# Tuning a helical minibinder against a Cytophagales DUF6883 domain-containing protein

Target, a DUF6883 domain-containing protein from Cytophagales: MNVRYSIVIEKAKITDYLLVWKEKNDKSVFLNHLGYYQNNWEDLQNDILNIVQNNEAIFQRNAPFGGTLHKVTGELKDKRVVTIWLLADDNSIFRFVTLYPEKH

Starting binder: QKYTKEEIMERIKEILEEMSEKSERVEEFKHEMEDFLENSDDIELTIEAALKVLKEERDENEEEYEEYEEKLKKLEELLENFENQ

The predicted pose of the binder on its target:
């Protein structure tokens, strides 16, 4: 009924970006503290999926390369996070872009 | 003085990485750009999009205005380098 598009959370966004330590804008230390590691990466994917399926998507702006960007705020474990999603121009795919902790 | 596509992309990524520490919007754009480049090699559009995003962030962040100006100049130089090839 309310799913008119495919939700896509690419494995590479999880295993090759979110859970890989970086010197700048590192996500992995935050996610490790919540219990997400390479060996349970699917748990993180599923929990991000739960966020987008259970929370309101709020339009932000037209995307620079086409489509529209939306913010979905929810919780990973007990921590509030903001997730960012790209809706394709033809409304066929809602693609995960990134996440960050909600600021206090 | 002539940069390869790879060298131009590396410099764009460095510029965006530095500003993403100060702006969640730039962090978002960085990932939008990476997704776009999986299916395109349009360097000119990429630089123009980066210029637009950084100009908007500059205008909304007076405390960081000069740092954004410095990065915008670097992006403009990359665009000129690309167009002169």
């Amino acid at each position: 009924m309310n799913v008119r598009y495919s939700i896509v959370i690419e494995k590479a966004k999880i295993t090759d970006y979110l859970l890989v330590w970086k010197e700048k804008n590192d996500k992995s230390v935050f996610l490790n503290h919540l219990g997400y590691y390479q060996n349970n990466w699917e748990d993180l994917q599923n929990d991000i999926l739960n966020i987008v399926q259970n929370n309101e998507a709020i339009f932000q702006r037209n995307a620079p390369f086409g489509g529209t960007l939306h913010k979905v705020t929810g919780e990973l474990k007990d921590k509030r996070v903001v997730t960012i999603w790209l809706l394709a121009d033809d409304n066929s795919i809602f693609r995960f872009v990134t996440l960050y902790p909600e600021k206090h | 003085q002539k940069y390869t596509k790879e060298e131009i992309m590396e410099r764009i990524k460095e510029i965006l990485e530095e500003m993403s520490e100060k702006s969640e919007r730039v962090e978002e754009f960085k990932h939008e750009m990476e997704d776009f480049l999986e299916n395109s090699d349009d360097i000119e559009l990429t630089i123009e999009a980066a210029l637009k995003v950084l100009k908007e962030e500059r205008d909304e962040n007076e405390e960081e205005y000069e740092e954004y100006e410095e990065k915008l100049k670097k992006l403009e130089e990359l665009l000129e380098n690309f167009e002169n090839q």

The structures and binding outcomes here are all predictions, with no laboratory measurement behind them.

## The central face of helix 2

What happens when the binder takes His31 to Tyr and Leu45 to Ile? His31 hydrogen-bonds to and rests against target Tyr17, while Leu45 touches target Phe65. The candidate scores far below the starting design and has no reliable binding pose. A larger ring may fit poorly beside target Tyr17, though either mutation could be responsible.

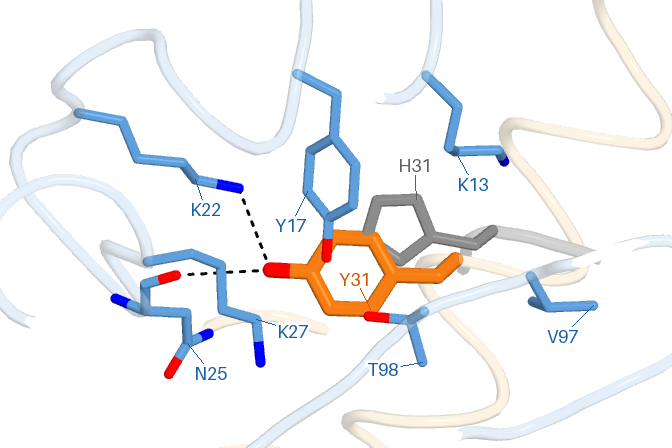
His31 to Tyr near target Lys13, Tyr17 and Val97, with the old side chain gray, the new one orange and target residues blue. Only one of the repeated predictions is pictured each time, with dashes for its possible hydrogen bonds; some don't hold up in repeat predictions, and the text doesn't count them.

How does the binder fare with Glu27 to Gly and Val53 to Ser? Glu27 hydrogen-bonds to target Tyr17 and Asn25, and Val53 grazes target Pro64. Predicted affinity falls sharply, and the model cannot place the binder with confidence. Glycine removes the hydrogen-bonding side chain and tends to loosen a helix, which may both contribute.

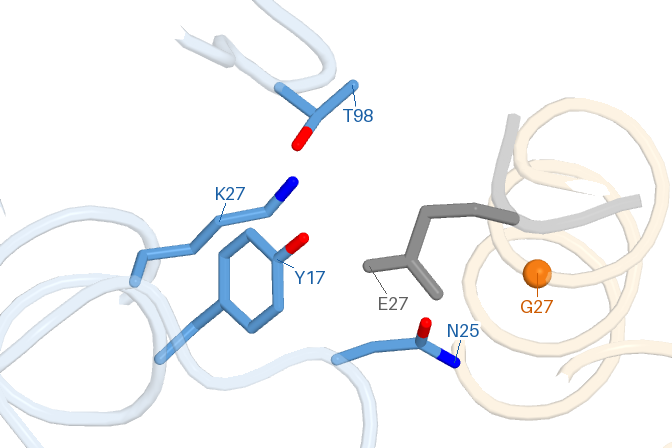
Glu27 to Gly near target Tyr17, Asn25 and Lys27.

What about Glu21 to Lys with His31 to Phe? Glu21 lies against target Lys24, and His31 bonds to target Tyr17. Computed binding goes far down, again without a dependable pose, so the start remains the current lead. Lysine may be repelled by target Lys24, and phenylalanine cannot make histidine's hydrogen bond.

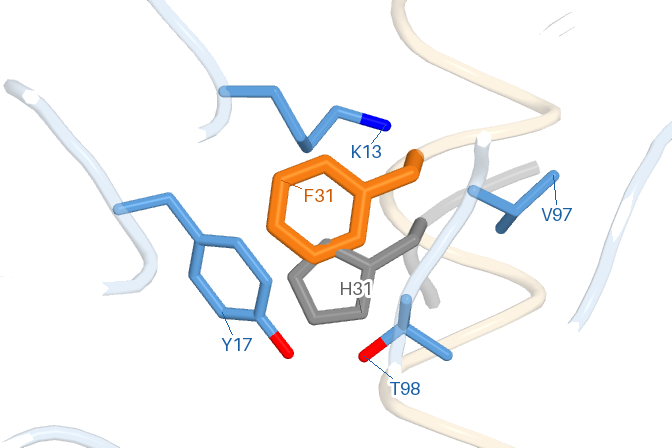
His31 to Phe near target Lys13, Tyr17 and Val97.

What do Glu28 to Ile and Phe36 to Tyr do? Glu28 forms a salt bridge with target Arg61, hydrogen-bonds to target Tyr100 and touches target Ile84; Phe36 rests on target Phe65. This candidate scores above the start and becomes the current lead. Ile28 nestles against target Leu69 and Ile84, while Tyr36 keeps the old ring contact. Burying a nonpolar side chain in this greasy patch plausibly outweighs the lost polar bonds, although neither mutation is tested alone.

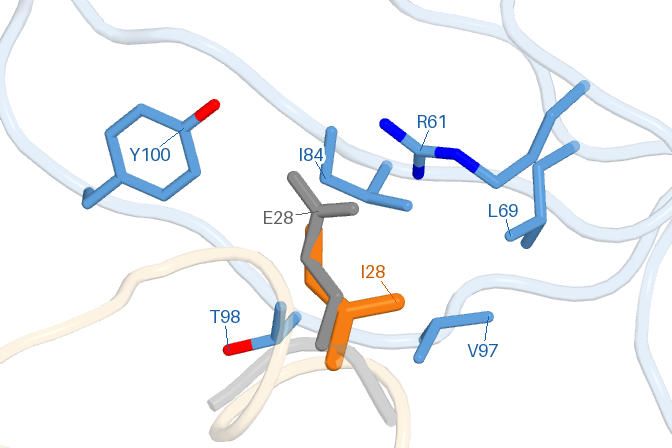
Glu28 to Ile near target Arg61, Leu69, Ile84 and Tyr100.

## Helix 1 and the neighboring polar contacts

Where do Glu18 to Arg and Glu21 to Leu take the design? Glu18 only brushes target Lys24, while Glu21 sits against it. Predicted affinity falls relative to the current lead. Arg18 finds no lasting partner and Leu21 just reaches target Asn25. Removing negative charge beside a lysine-rich target loop is a likely cost.

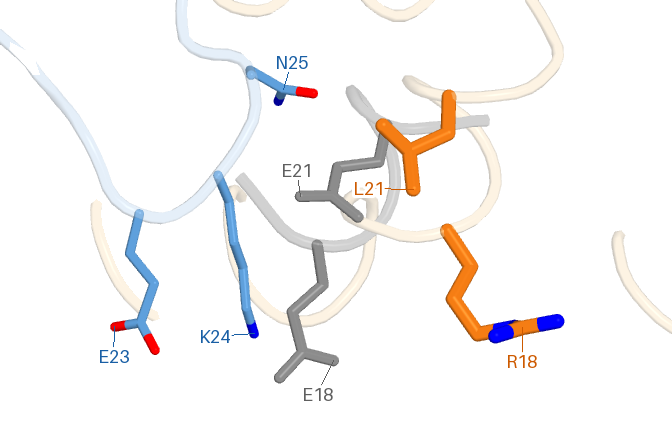
Glu21 to Leu and Glu18 to Arg near target Glu23, Lys24 and Asn25.

What follows from Glu21 to Leu, Arg25 to Trp and Glu32 to Arg? Glu21 touches target Lys24, Arg25 lies against target Arg61 despite their like charges, and Glu32 contacts target Pro64 and Leu69. The combination is computed to be strongly unfavorable, and no trustworthy pose emerges. Added bulk and the loss of acids facing a basic surface are both possible causes.

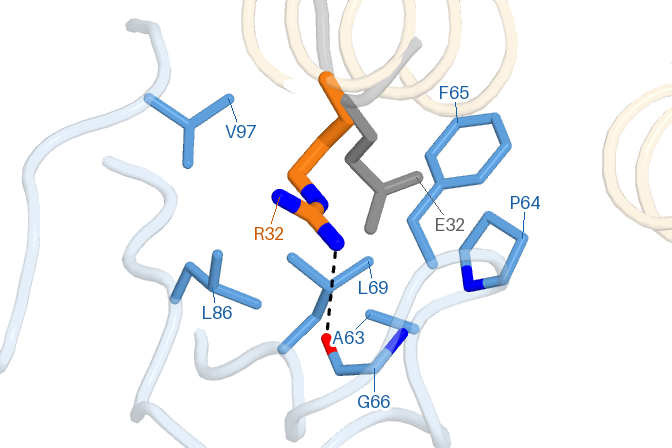
Glu32 to Arg near target Pro64, Phe65, Leu69 and Val97.

How do Glu17 to Asp and His31 to Asn compare with the current lead? Glu17 makes a salt bridge with target Lys22 and touches target Lys24; His31 bonds to target Tyr17 and leans on target Val97. Computed binding goes up, and both mutations are carried forward. Asp17 gives up the bridge and only skims target Lys24, while Asn31 hydrogen-bonds to target Lys13. Binder Ser20 and Lys30 also gain hydrogen bonds with target Asn25. A compact polar residue at 31 may let the helix seat more comfortably.

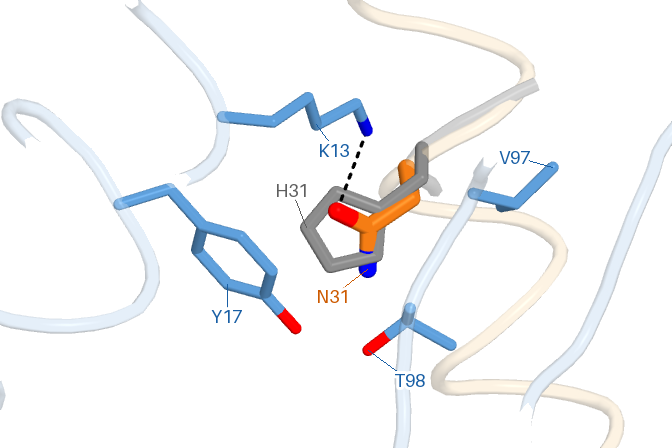
His31 to Asn near target Lys13, Tyr17 and Val97.

What comes of Glu21 to Asp, Glu38 to Lys and Ala49 to Lys? Glu21 touches target Lys24 and hydrogen-bonds to target Asn25, Glu38 has no regular partner, and Ala49 meets target Phe65. Predicted affinity rises, making this the current lead. Asp21 forms a salt bridge with target Lys24 and keeps a bond to the backbone of target Asn25. Lys49 lies across target Pro64 and Phe65, Lys38 stays free, and binder Glu24 gains bonds to target Asn25 and Lys27. Better charge pairing and wider packing could both help.

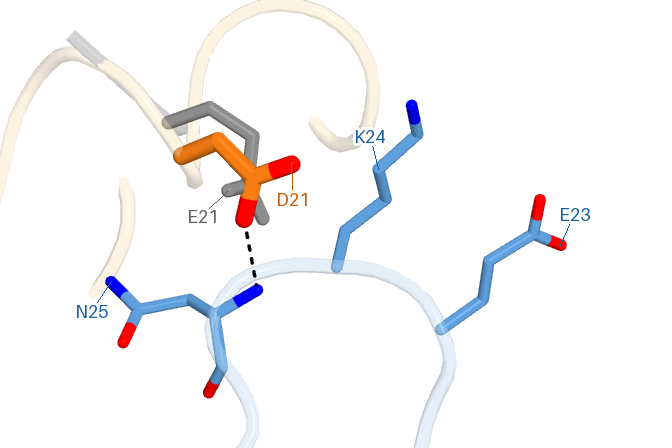
Glu21 to Asp near target Glu23, Lys24 and Asn25.

What is the effect of Glu27 to Asp with Asn61 to Tyr? Glu27 hydrogen-bonds to target Tyr17 and pairs with target Lys22; binder Asn61, in a loop, makes no sustained contact. The candidate scores far below the current lead. Asp27 bonds to target Asn25 and Lys27 instead, and binder Asp21 and Glu24 lose their salt bridges. The shorter acid may disturb this network, but Tyr61, still off the interface, could also matter.

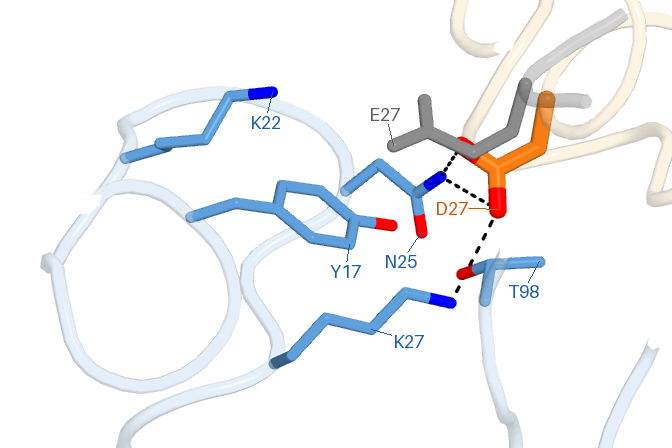
Glu27 to Asp near target Tyr17, Lys22, Asn25 and Lys27.

## Contacts around the target's Asn25 and Phe65 loops

How does the design respond to Glu24 to Gly and Phe29 to Arg? Glu24 bonds to target Asn25 and Lys27 and rests on target Tyr100, while Phe29 covers target Pro64 and Phe65. Computed binding drops steeply and the pose becomes uncertain. The pair probably undermines two anchors at once, deleting a polar link and putting charge on a hydrophobic patch.

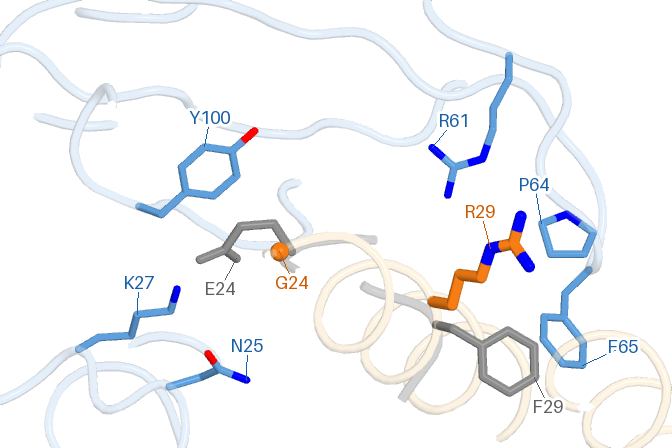
Phe29 to Arg and Glu24 to Gly near target Asn25, Lys27, Pro64, Phe65 and Tyr100.

What about Ser20 to Asp, Glu32 to Leu and Ile47 to Leu? Ser20 makes a backbone hydrogen bond with target Asn25, and Ile47 has no consistent contact. Glu32 touches target Pro64, Phe65 and Val97 and pairs with target Arg95. Predicted affinity is about unchanged, so the current lead stays. Asp20 pairs with target Lys22 and Leu32 adds packing on target Leu69, but the bridge to target Arg95 goes, as does Asp21's hold on target Lys24. Gains and losses appear to cancel.

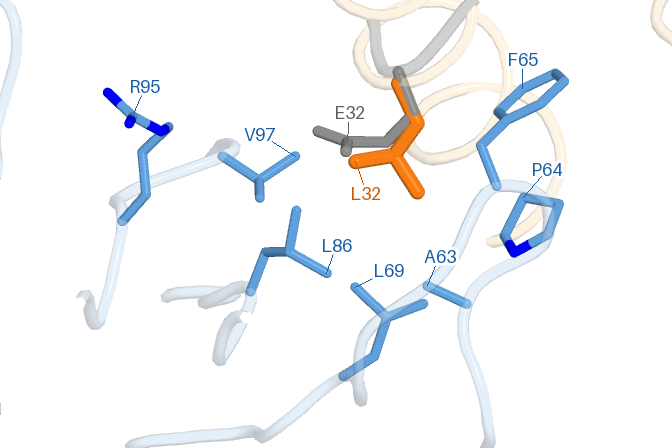
Glu32 to Leu near target Pro64, Phe65, Leu69, Arg95 and Val97.

And if Ser20 to Asp and Glu32 to Leu come with Glu27 to Asp? In the current lead, Ser20 bonds to target Asn25, Glu32 to target Arg95, and Glu27 to target Tyr17 and Lys22. The candidate scores roughly level with that design and is not kept. Leu32 packs as in the previous candidate, Asp20 hardly reaches target Asn25, and Asp27 bonds to target Asn25 and Lys27. Aspartate at 27 thus seems tolerable in this setting, so it need not be harmful in itself.

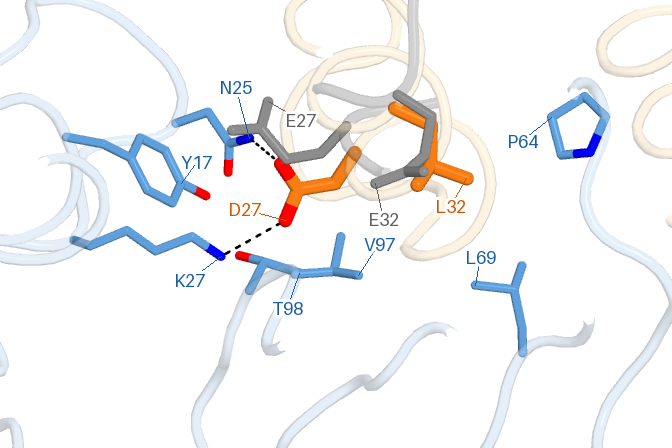
Glu32 to Leu and Glu27 to Asp near target Tyr17, Asn25, Lys27, Pro64 and Leu69.

What do Ser20 to Gln and Lys49 to Met bring? Ser20 has its backbone bond with target Asn25, and Lys49 spans target Pro64 and Phe65. Predicted affinity falls a long way. Met49 touches the same residues and Gln20 still bonds to target Asn25, so their own contacts explain little. The larger glutamine may unsettle its neighbors, since Asp21 lets go of target Lys24.

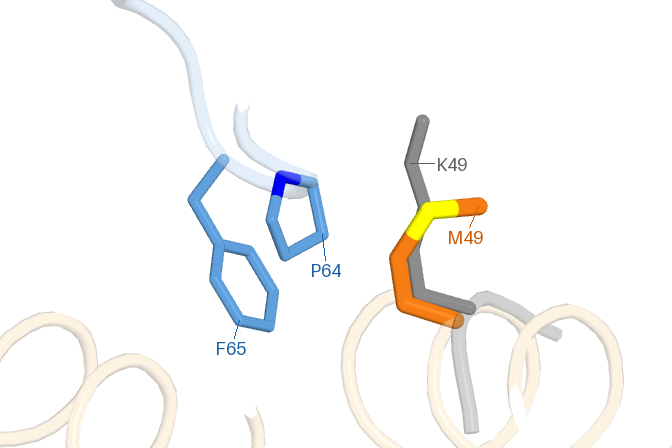
Lys49 to Met near target Pro64 and Phe65.

## The start of helix 2 and its surroundings

How do Glu24 to Pro, Glu27 to Asp and Asn39 to Glu play out? Glu24 bonds to target Asn25 and Lys27, Glu27 to target Tyr17 and Lys22, and Asn39 has no stable partner. The set is computed to be unfavorable. Pro24 retains only the packing on target Tyr100, Asp27 again turns to target Asn25 and Lys27, and Glu39 stays unengaged. Losing Glu24's polar bonds is a plausible cost.

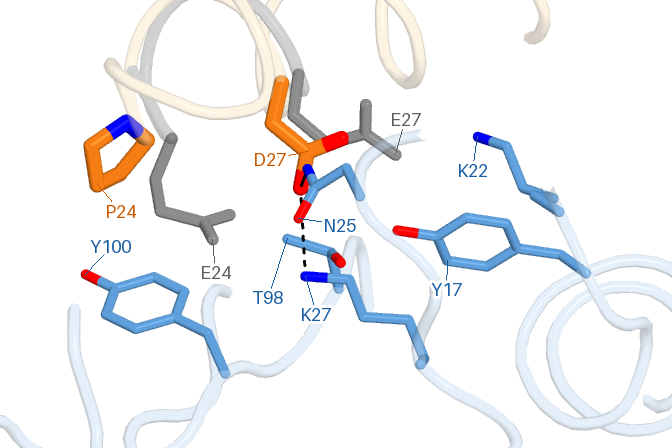
Glu27 to Asp and Glu24 to Pro near target Tyr17, Asn25, Lys27 and Tyr100.

What results from Ser23 to Leu, Arg25 to Tyr and Met33 to Leu? Ser23 sits in a binder loop without steady target contact, Arg25 lies against target Arg61, and Met33 touches target Phe65. This candidate scores far below the current lead. Tyr25 and Leu33 keep those partners, Leu23 finds none, and Glu32 slips off target Phe65. The contacts leave so large a drop unexplained, especially as a like-charge pairing is removed.

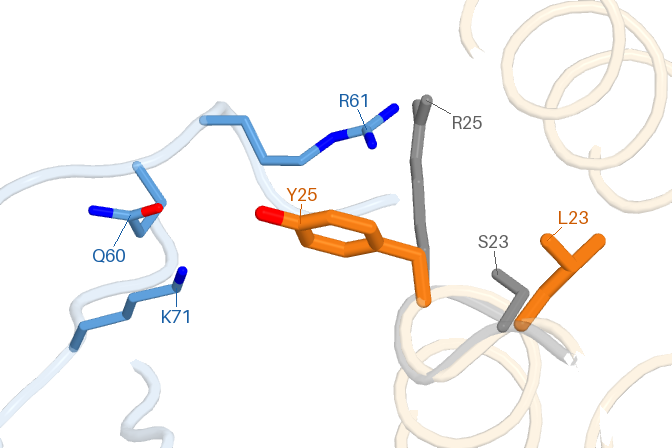
Arg25 to Tyr and Ser23 to Leu near target Gln60, Arg61 and Lys71.

Where does the binder stand with Ser23 to Ile, Glu24 to His and Asp35 to Ser? Ser23 is unengaged, Glu24 bonds to target Asn25 and Lys27, and Asp35 pairs with target Arg95. Computed binding goes down. Ile23 makes no lasting contact, His24 keeps only target Tyr100, and Ser35 scarcely meets target Arg95. Removing acids that each balance a positive target residue is the likely reason.

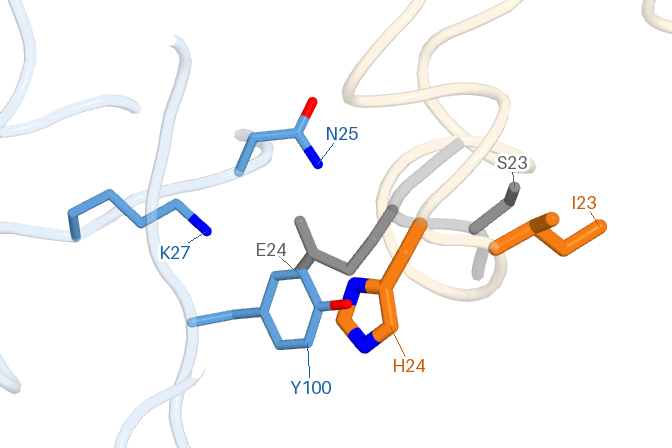
Glu24 to His and Ser23 to Ile near target Asn25, Lys27 and Tyr100.

What happens with Glu24 to Gln, Arg25 to Tyr and Tyr36 to Ile? Glu24 pairs with target Lys27, Arg25 touches target Arg61, and Tyr36 rests on target Phe65. Predicted affinity falls heavily. Gln24 hydrogen-bonds to target Asn25 and Lys27 but has no charge, Tyr25 spreads onto target Pro64 and Leo69's patch, and Ile36 still meets target Phe65. The added packing apparently cannot offset the losses, which include Asp21's salt bridge and Asn31's bond to target Lys13.

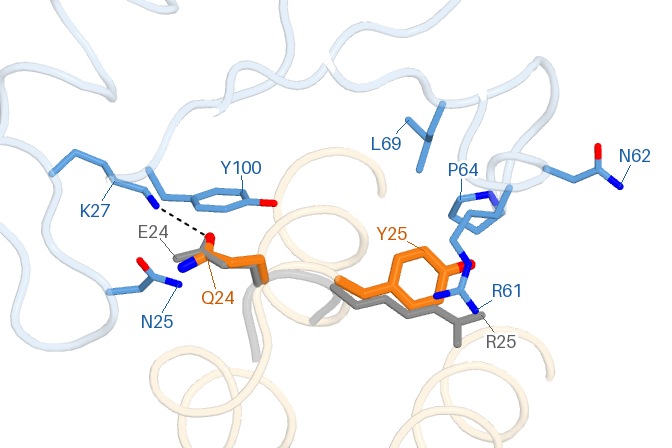
Glu24 to Gln and Arg25 to Tyr near target Asn25, Lys27, Arg61, Pro64 and Leu69.

How do Asp21 to Leu and Asn31 to His fare? Asp21 pairs with target Lys24, while Asn31 now hydrogen-bonds to both target Lys13 and Tyr17. The candidate scores below the current lead. Leu21 merely rests on target Asn25, and His31 keeps target Tyr17 and touches target Val97 and Thr98 but misses target Lys13. Giving up links to these target lysines probably costs more than the packing returns.

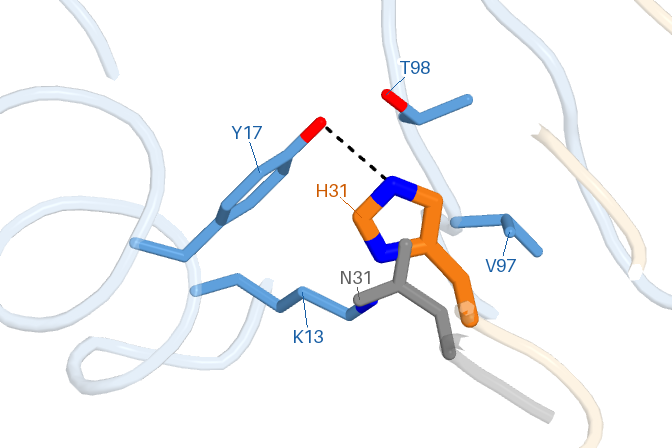
Asn31 to His near target Lys13, Tyr17, Val97 and Thr98.

What about Glu24 to Ser with Tyr36 to Ala? Glu24 bonds to target Asn25 and Lys27, and Tyr36 lies on target Phe65. The pair is computed to be highly unfavorable. Ser24 keeps only its contact with target Tyr100, and Ala36 offers target Phe65 just a methyl group. The design likely suffers from both lost charge pairing and thinner hydrophobic cover.

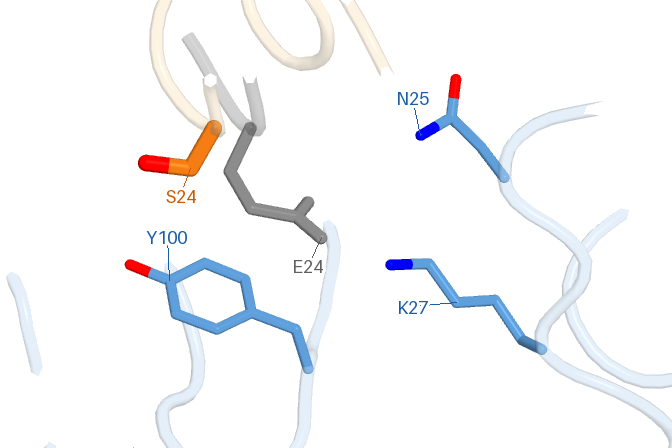
Glu24 to Ser near target Asn25, Lys27 and Tyr100.

## The whole interface

The best design overall is the current lead, which carries Glu17 to Asp, Glu21 to Asp, Glu28 to Ile, His31 to Asn, Phe36 to Tyr, Glu38 to Lys and Ala49 to Lys. It scores far above the start, and its interface is predicted with confidence.

Final binder: QKYTKEEIMERIKEILDEMSDKSERVEIFKNEMEDYLKNSDDIELTIEKALKVLKEERDENEEEYEEYEEKLKKLEELLENFENQ

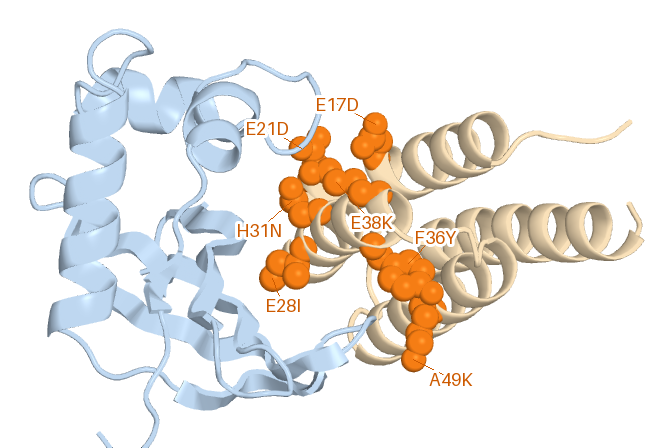
The final complex, with the target pale blue, the binder pale orange and side chains that differ from the start shown as orange spheres.

The predictions favor a hydrophobic center carried mainly by helix 2. Binder position 28 suits a branched nonpolar side chain against target Leu69 and Ile84. Phe29, Met33, an aromatic residue at 36 and the long chain of Lys49 cover the target's Pro64 and Phe65 loop.

Around that center, they favor acids facing the target's positive charges: Asp21 for target Lys24, Glu24 for target Lys27, Glu27 for target Lys22 and Asp35 for target Arg95. Position 31 does best with a small polar side chain that reaches target Lys13 and Tyr17, while 32 appears to accept either glutamate or leucine.

The computed results argue against leucine or lysine at 21, replacing Glu24, large aromatics at 25 or 31, glycine at 27, arginine at 29 or 32, and a nonaromatic residue at 36. Because every candidate combines mutations, these preferences are inferences, firmest where a pattern recurs, as at binder positions 21 and 24.